Q: The target is a fimbrial-type adhesion domain-containing protein from Stenotrophomonas: MTVTCLVPVRFAFMGIDNTGDSASVATRYGLGLSPDAEKIGGAVISFKDPSSDGSPVHYTRSEDGGQQWEPSGNEGSTWLGKVSINGFSTAPGVVTGPDPIASLQVDLEVRTYVQPTNALTIDDNVPIHGSATVDLIYL

The starting antibody Fv, with each chain numbered sequentially, is: VH: QVQLQQSGAELVKPGASVKISCKASGVPLTASFMNWVKQRPGKGLEWIGQIHLYHDEINYNGKFKGKATLTADKSSSTAYMQLSSLSSEDSAVYFCARLRFINGYDGMDYWGQGTSVTVSS VL: DIQMTQTTSSLSASLGDRVTISCRASQDIFEFANWYQQKPDGTVKLLIYYATSLHSGVPSRFSGSGSGTDYSLTISNLEQEDIATYFCQQFNEDPMTFGGGTKLEIK

The two are predicted to dock like this:
């Protein structure tokens, strides 16, 4: 995933789960429902290896819509939150929020956790139907 | 330091309602989901639900829909749980607990001291 | 709902012992298991998250293990302050559910 701006700007990301209430855990992204309206599972979406113009950048997170920020992530990875926003700083350990940057390159990893077949009332064919939006928030 | 301070013990009659408070200090209440947990002697712990004020998101355990109502006040950093139509099965200790994303995984890292509710006829 | 079962409701041990508390889920929970300690005064603390990860400030004599449906909390070199009730908890599917607890006592 890449972001390119004409000038350096401060921004953050938030995830939107387009499946409504299908997530097996409210903090995860849904995978749809079985034919018997059972929750199939959930997904965790993570950022990996963020850079700006070839230089590593660091994660910062706000749980209150950008009023307070804390460093986030471990070993180059952090979670894309549905109720938190995630931005990037040019130095580690920043508590003042995201720094202005003109470019971002970052990988997205999706990890899916599907309920075991013996935990669902299923036949042999249950579609997995997840959908999420990555929302860019200018600060 | 983070602290969750709950309101004091309640002695109530069947059919009444009670409202338990949980005040957060050292961290804004809007920073995370506030969870509520019921503990009856010999029944272990039961998750009631959670509330996140910033997104106005409330999630209930289906067993507690209609029994518990979660609210909060951002300005006082206080979460509330109202229990309605009280019966003897509602006699328990009720905890608030902060759910936090810890290195990619969720955990209830801070708990209030608990509020004892006794329903007596 | 996922049922979490702690078959041992009470356990007696001596100071310095190594004790293991077991927890079984009714289905695979993909290591989304947490462990909590409730002291006799009622205070509750997070010990272990994600089956094996030690929460900040928890003594290293606590460890977690397991996968699939079977999870364990181990306390090495038991100390007097470890007298408590221990609960496992799954966070793979809402509603979050807890084991019945294992009360640890000193002989």
């Amino acid at each position: 995933m890449t972001v390119t701006c004409l000038v350096p700007v401060r921004f953050a990301f938030m995830g939107i789960d387009n499946t409504g209430d299908s997530a097996s855990v409210a903090t995860r992204y849904g995978l749809g429902l079985s034919p018997d309206a059972e929750k199939i599972g959930g997904a965790v979406i993570s950022f990996k290896d963020p850079s700006s113009d070839g230089s590593p950048v660091h994660y910062t997170r706000s749980e209150d819509g950008g009023q307070q920020w804390e460093p986030s992530g471990n070993e180059g990875s952090t979670w894309l939150g549905k109720v938190s926003i995630n931005g990037f700083s040019t130095a580690p350990g920043v508590v003042t929020g995201p720094d202005p940057i003109a470019s971002l390159q970052v990988d997205l990893e999706v990890r899916t956790y599907v309920q075991p077949t013996n935990a669902l009332t299923i036949d042999d064919n249950v579609p997995i139907h997840g959908s999420a939006t990555v929302d860019l928030i200018y600060l | 330091q983070v602290q969750l301070q709950q309101s004091g013990a309640e002695l109530v009659k069947p059919g009444a309602s009670v409202k338990i408070s949980c005040k957060a200090s050292g961290v804004p209440l809007t920073a995370s989901f506030m969870n509520w947990v019921k503990q009856r002697p010999g029944k272990g712990l039961e998750w009631i639900g959670q509330i996140h004020l910033y997104h106005d998101e409330i999630n209930y355990n289906g067993k507690f829909k209609g029994k518990a109502t979660l609210t909060a006040d951002k300005s006082s950093s206080t979460a509330y749980m109202q229990l309605s139509s009280l019966s003897s099965e509602d006699s328990a200790v009720y905890f608030c607990a902060r759910l936090r994303f810890i290195n990619g995984y969720d955990g209830m890292d801070y708990w209030g001291q608990g509020t004892s509710v006794t329903v007596s006829s | 709902d996922i049922q979490m079962t702690q078959t041992t409701s009470s356990l007696s041990a001596s100071l310095g012992d190594r004790v293991t508390i077991s927890c079984r889920a009714s289905q695979d929970i993909f290591e989304f298991a947490n462990w909590y300690q409730q002291k006799p005064d009622g205070t509750v603390k997070l010990l272990i998250y994600y089956a094996t990860s030690l929460h900040s400030g928890v003594p290293s004599r606590f460890s977690g293990s397991g996968s699939g449906t079977d999870y364990s909390l181990t306390i090495s070199n038991l100390e007097q302050e470890d007298i408590a009730t221990y609960f496992c908890q799954q966070f793979n599917e809402d509603p979050m559910t807890f084991g019945g607890g294992t009360k640890l006592e000193i002989k």

A: Every structure and outcome here is a computed prediction, with no binding measured.

Q: What do light Phe91Tyr and Asn92Asp do in CDR-L3?

A: Predicted binding is about the same, so the starting design remains the current lead. Both positions keep their backbone hydrogen bonds to target Arg28, and Asp92 turns a side-chain hydrogen bond with it into a salt bridge. Heavy Arg100, however, loses its salt bridge to target Glu70, which may offset that gain.

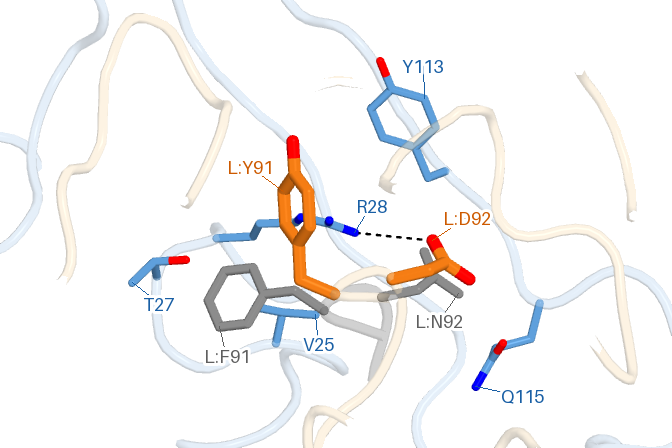
Light Asn92Asp and Phe91Tyr near target Arg28, with old side chains gray, new ones orange and target residues blue. Dashes in these pictures mark polar contacts in a single prediction; some don't hold up in repeat predictions, and the text doesn't count them.

Q: What about heavy Phe33Asn, Asn59Tyr and Leu99Ser with light Asn92His?

A: This is a far poorer predicted binder. In the current lead, heavy Phe33 rests against target Thr27 and light Asn92 hydrogen-bonds to target Arg28, while the other two only graze the target. The mutant cannot be placed reliably, so its contacts are unknown and no single mutation can be blamed.

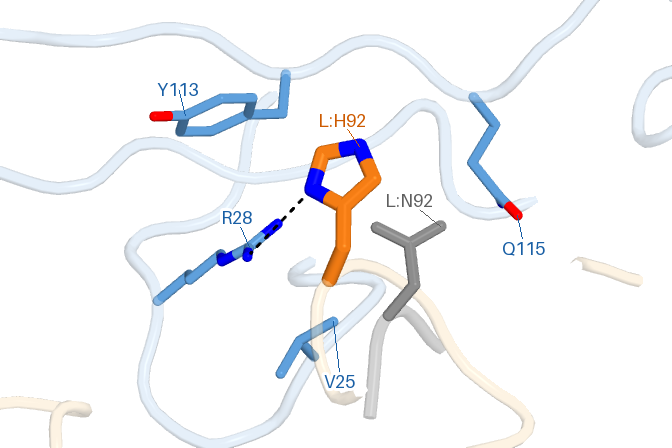
Light Asn92His, shown with target Val25, Arg28, Tyr113 and Gln115.

Q: And light Glu93Tyr alone?

A: It is computed to be favorable and becomes the current lead. Glutamate's hydrogen bond to target Gln115 gives way to packing against Gln115 and Pro116, a patch that seems to suit an aromatic ring. The antibody also shifts: heavy Thr30 gains a hydrogen bond to the backbone of target Glu63, while light Phe32 and Phe91 lose contacts with target Arg28.

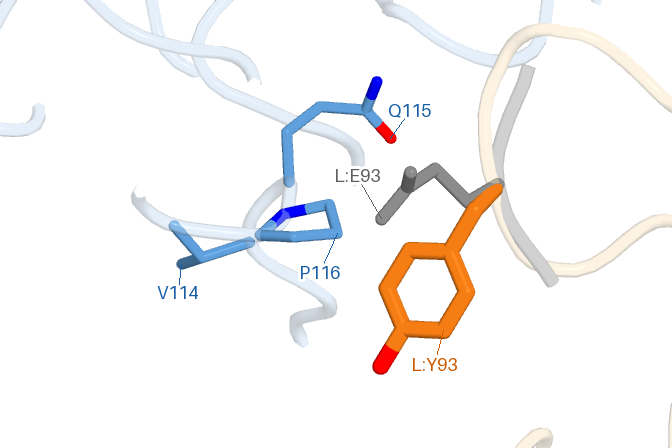
Light Glu93Tyr beside target Gln115 and Pro116, with the old binder laid onto the new pose.

Q: With Tyr93 in place, how do heavy Asn59Ser and Gly104Arg fare?

A: The pair is computed to be unfavorable. The shorter serine in CDR-H2 loses the hydrogen bond to target Lys39, and the heavy Thr30 bond goes too. In CDR-H3, arginine lies against target Val44 and Trp79, where glycine only brushed Trp79, but the added contact apparently does not compensate.

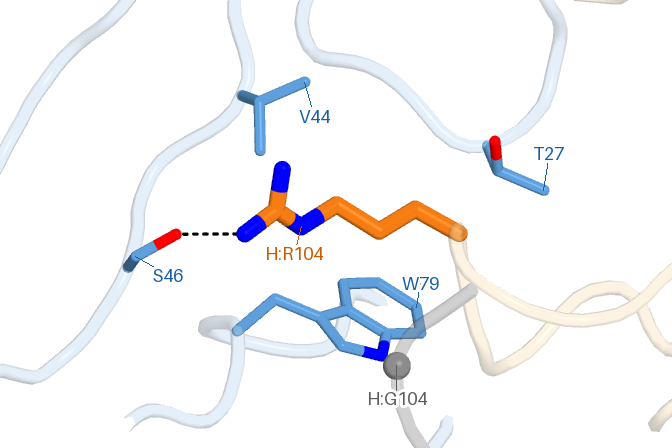
Heavy Gly104Arg near target Val44 and Trp79, with the old binder superimposed.

Q: What happens with heavy Ile102Asp and light Asn92Asp?

A: They give a better predicted binder, and both are carried forward. Light Asp92 forms a salt bridge with target Arg28, while heavy position 102 moves from skimming target Arg61 to skimming Trp79. The pose changes, relieving like-charge approaches between heavy Glu57 and target Asp21, and between heavy Arg100 and target Arg61. Asn92Asp was also in an earlier neutral pair, so the salt bridge cannot simply take the credit.

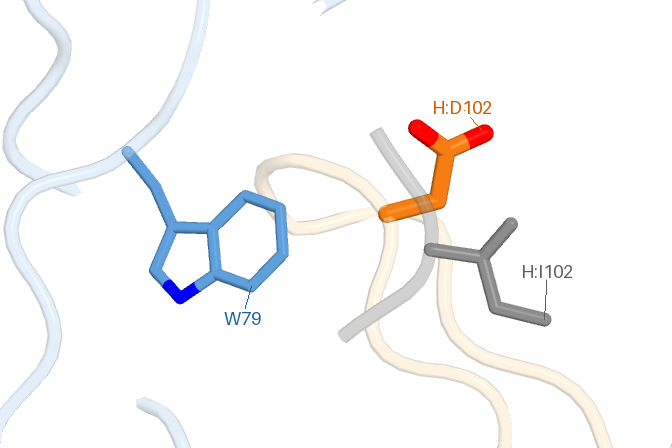
Heavy Ile102Asp beside target Trp79.

Q: How about heavy Phe33Leu, Phe101Trp and Asn103Ser with light Phe30Ser?

A: That mutant is a poorer predicted binder. Heavy Ser103 still touches target Trp79 but lacks asparagine's hydrogen bonds to Ser46, Ser77 and Arg111. Heavy position 101 moves from target Thr27 and Trp79 toward Lys82 and Val83, and heavy Leu33 loosens against target Ala26. Light Ser30 still meets target Tyr113, but light Tyr93 loses its bond to the target Lys39 backbone as the pose shifts. Any of these changes may contribute.

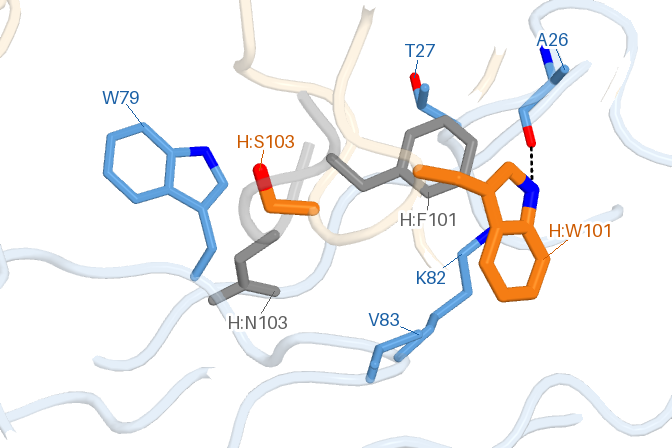
Heavy Asn103Ser and Phe101Trp near target Trp79, Lys82 and Val83, with the old binder superimposed.

Q: What do heavy Phe33Tyr and light Asp94Phe do?

A: They are computed to be neutral, and neither is kept. Light Phe94 preserves the backbone-to-backbone bond with target Ser24 and adds packing against Val25 and Ala26. In CDR-H1, Tyr33 touches target Ala26 more lightly than phenylalanine does, so the effects may cancel.

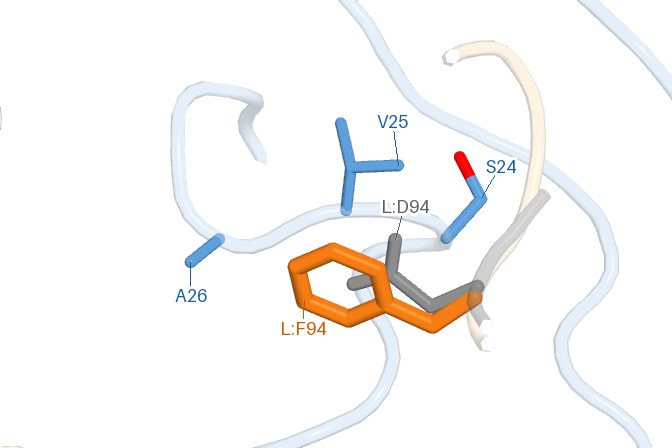
Light Asp94Phe alongside target Ser24, Val25 and Ala26.

Q: And heavy Tyr54Phe, in CDR-H2?

A: Predicted binding is essentially unchanged, and tyrosine stays. Without the hydroxyl, the ring no longer rests against target Asp64, which suggests that contact matters little.

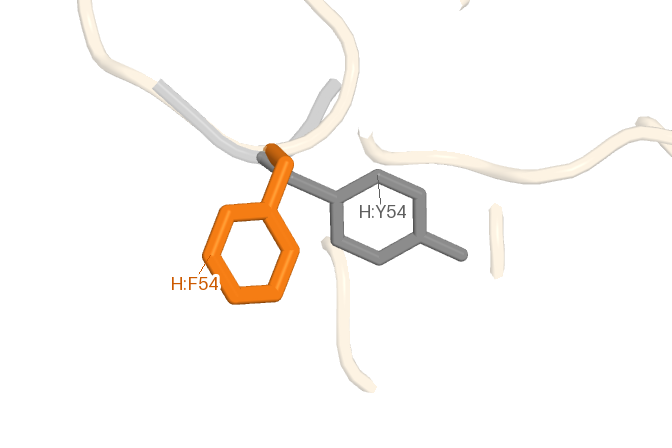
Heavy Tyr54Phe with the old binder superimposed and no target residue close enough to draw.

Q: What of heavy Phe33Leu and Tyr54Trp with light Phe30Gln and Asp92Ala?

A: The combination is computed to be unfavorable. Light Ala92 keeps its backbone bond to target Arg28 but cannot form the salt bridge. Both heavy positions lose packing, and the shifted pose costs light Tyr93 its contacts with target Ser24 and Lys39. New links from light Gln30 and Glu31 to target Arg111 seem insufficient to make up for this.

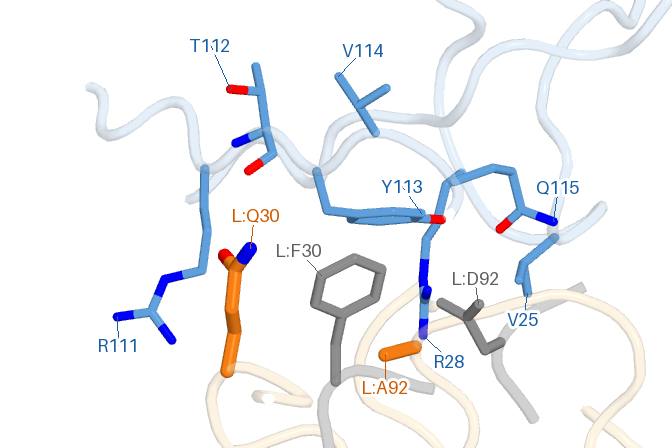
Light Asp92Ala and Phe30Gln near target Arg28, Arg111 and Tyr113.

Q: How does light Asp94Glu compare?

A: It is a comparable predicted binder, so the current lead stands. Glutamate adds packing against target Ser24 and Val25 and a hydrogen bond to the Ala26 backbone, but heavy Glu57 again approaches negatively charged target Asp21. Aspartate, phenylalanine and glutamate all keep the backbone bond to target Ser24, which may matter more than the side chain.

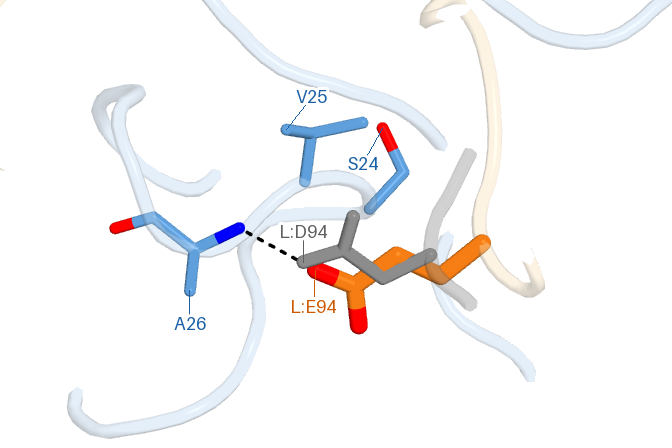
Light Asp94Glu alongside target Ser24, Val25 and Ala26.

Q: What about heavy His55Tyr, Phe101Lys, Asn103Asp and Asp106Leu?

A: Together they make a better predicted binder, which becomes the current lead. Lys101 trades packing against target Thr27 and Trp79 for a hydrogen bond to the Ala26 backbone and contact with Val83, though it nears positively charged target Lys82. Tyr55 only grazes target Val83, Asp103 keeps target Trp79 but sheds its hydrogen bonds, and Leu106 loses the bond to target Thr27.

Those local changes hardly explain the gain. It may come from CDR-H3 settling differently: heavy Arg100 regains its salt bridge to target Glu70, and heavy Asp102 now hydrogen-bonds to target Lys82, Val83 and Ser84.

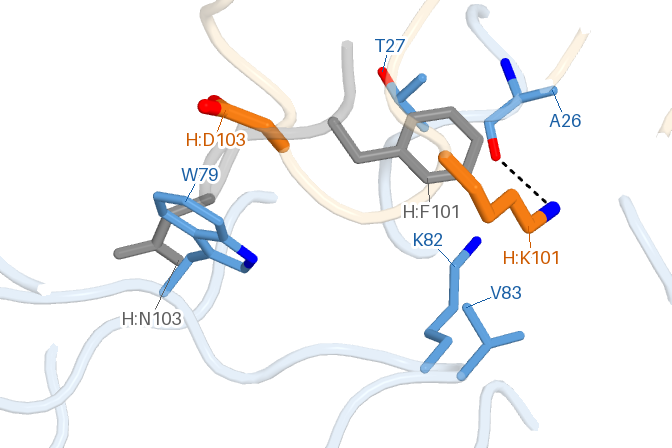
Heavy Asn103Asp and Phe101Lys near target Ala26, Trp79 and Lys82, with the old binder superimposed.

Q: On that background, what does heavy Gly104Glu do?

A: It is computed to be unfavorable. Glutamate lies against target Thr27, Arg28 and Val44, but glycine's backbone hydrogen bond to Arg28 disappears, and heavy Arg100 leaves target Trp79. With the earlier arginine mutant, this suggests that long side chains of either charge fit the loop poorly here.

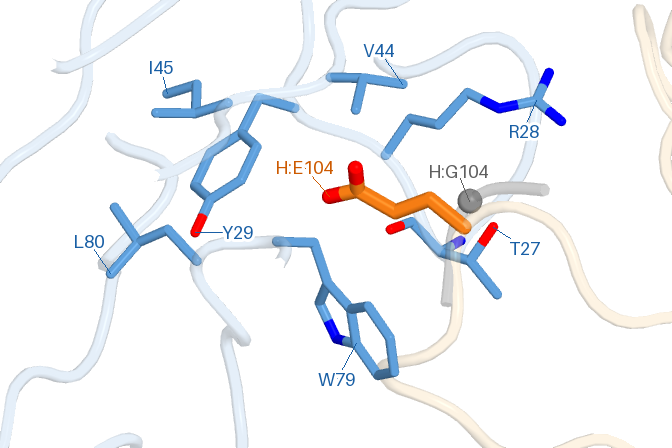
Heavy Gly104Glu among target Thr27, Arg28, Val44 and Trp79.

Q: And heavy His52Lys with Tyr54Phe?

A: The result is a poorer predicted binder. Neither CDR-H2 position has a stable target contact before or after, so the effect looks indirect. Heavy Asp102 gains a hydrogen bond to target Trp79 but stops packing against Val83.

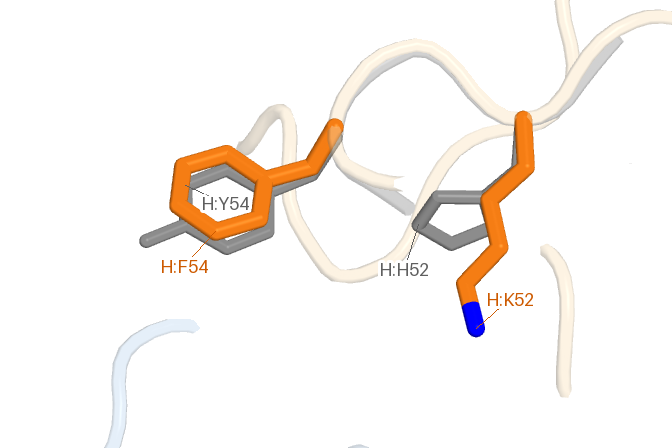
Heavy His52Lys and Tyr54Phe, with no target residue near enough to show.

Q: What does heavy His52Lys do by itself?

A: It too is computed to be unfavorable, so lysine alone is enough to set the design back. It still has no lasting target contact, and heavy Asp102 makes the same exchange. Histidine may help support CDR-H3, but the contacts do not establish the cause.

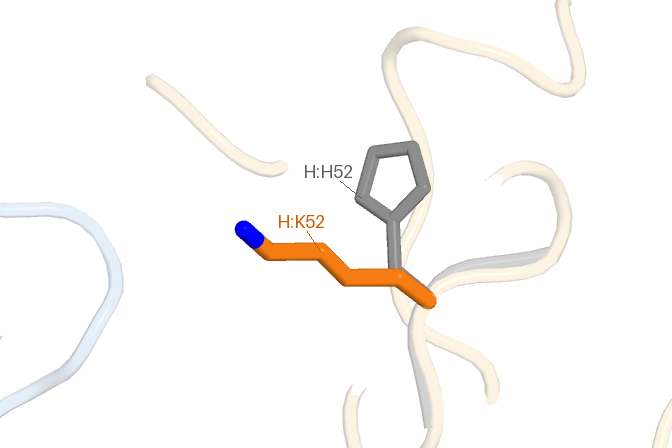
Heavy His52Lys, with no target residue within drawing range.

Q: How do heavy Asp102Ser and Tyr105Arg fare?

A: They yield a poorer predicted binder. Asp102 nestles against target Trp79 and Gly81 through Val83, hydrogen-bonding to the backbone from Lys82 to Ser84 and to the Ser84 side chain. Serine gives this up for target Glu63, while position 105 moves from target Val44 to Trp79. A carboxylate suits a run of backbone NH groups, so its loss is a plausible cause, though neither mutation is isolated.

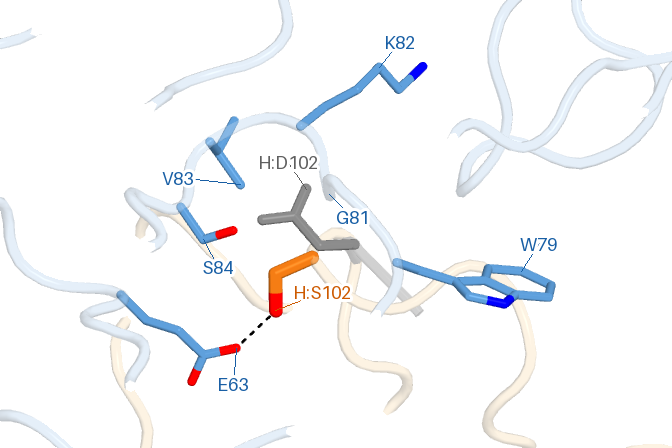
Heavy Asp102Ser with target Glu63, Trp79 and Gly81 through Ser84.

Q: Which design comes out best overall?

A: The one carrying light Asn92Asp and Glu93Tyr with heavy His55Tyr, Phe101Lys, Ile102Asp, Asn103Asp and Asp106Leu. It is a far better predicted binder than the start, with a confidently modelled interface: VH: QVQLQQSGAELVKPGASVKISCKASGVPLTASFMNWVKQRPGKGLEWIGQIHLYYDEINYNGKFKGKATLTADKSSSTAYMQLSSLSSEDSAVYFCARLRKDDGYLGMDYWGQGTSVTVSS VL: DIQMTQTTSSLSASLGDRVTISCRASQDIFEFANWYQQKPDGTVKLLIYYATSLHSGVPSRFSGSGSGTDYSLTISNLEQEDIATYFCQQFDYDPMTFGGGTKLEIK

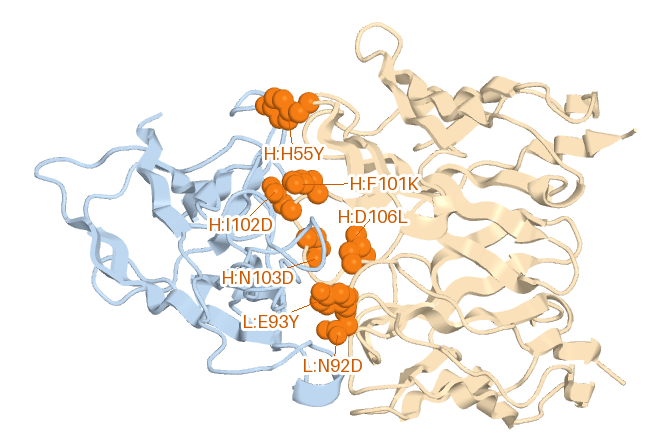
The final complex, with the target pale blue, the binder pale orange and mutated side chains as orange spheres.

Q: What does this target want from a binder?

A: In CDR-H3, the predictions favor aspartate at heavy 102 against target Lys82 through Ser84, arginine at heavy 100 pairing with target Glu63 and Glu70, and glycine at heavy 104 bonding to target Arg28. Heavy Lys101 and Asp103 are supported only as part of a group.

On the light chain, they favor tyrosine at 93 against target Lys39 and Gln115, with backbone bonds from 91, 92 and 94 to target Arg28 or Ser24. Light Asp92 is retained, although its salt bridge is absent from the final model, and light Phe30 and Phe32 cover target Tyr113. Light 94 appears tolerant of different side chains.

They disfavor lysine at heavy 52, long side chains at heavy 104, and combinations that strip contacts from heavy Asp102 or light Tyr93.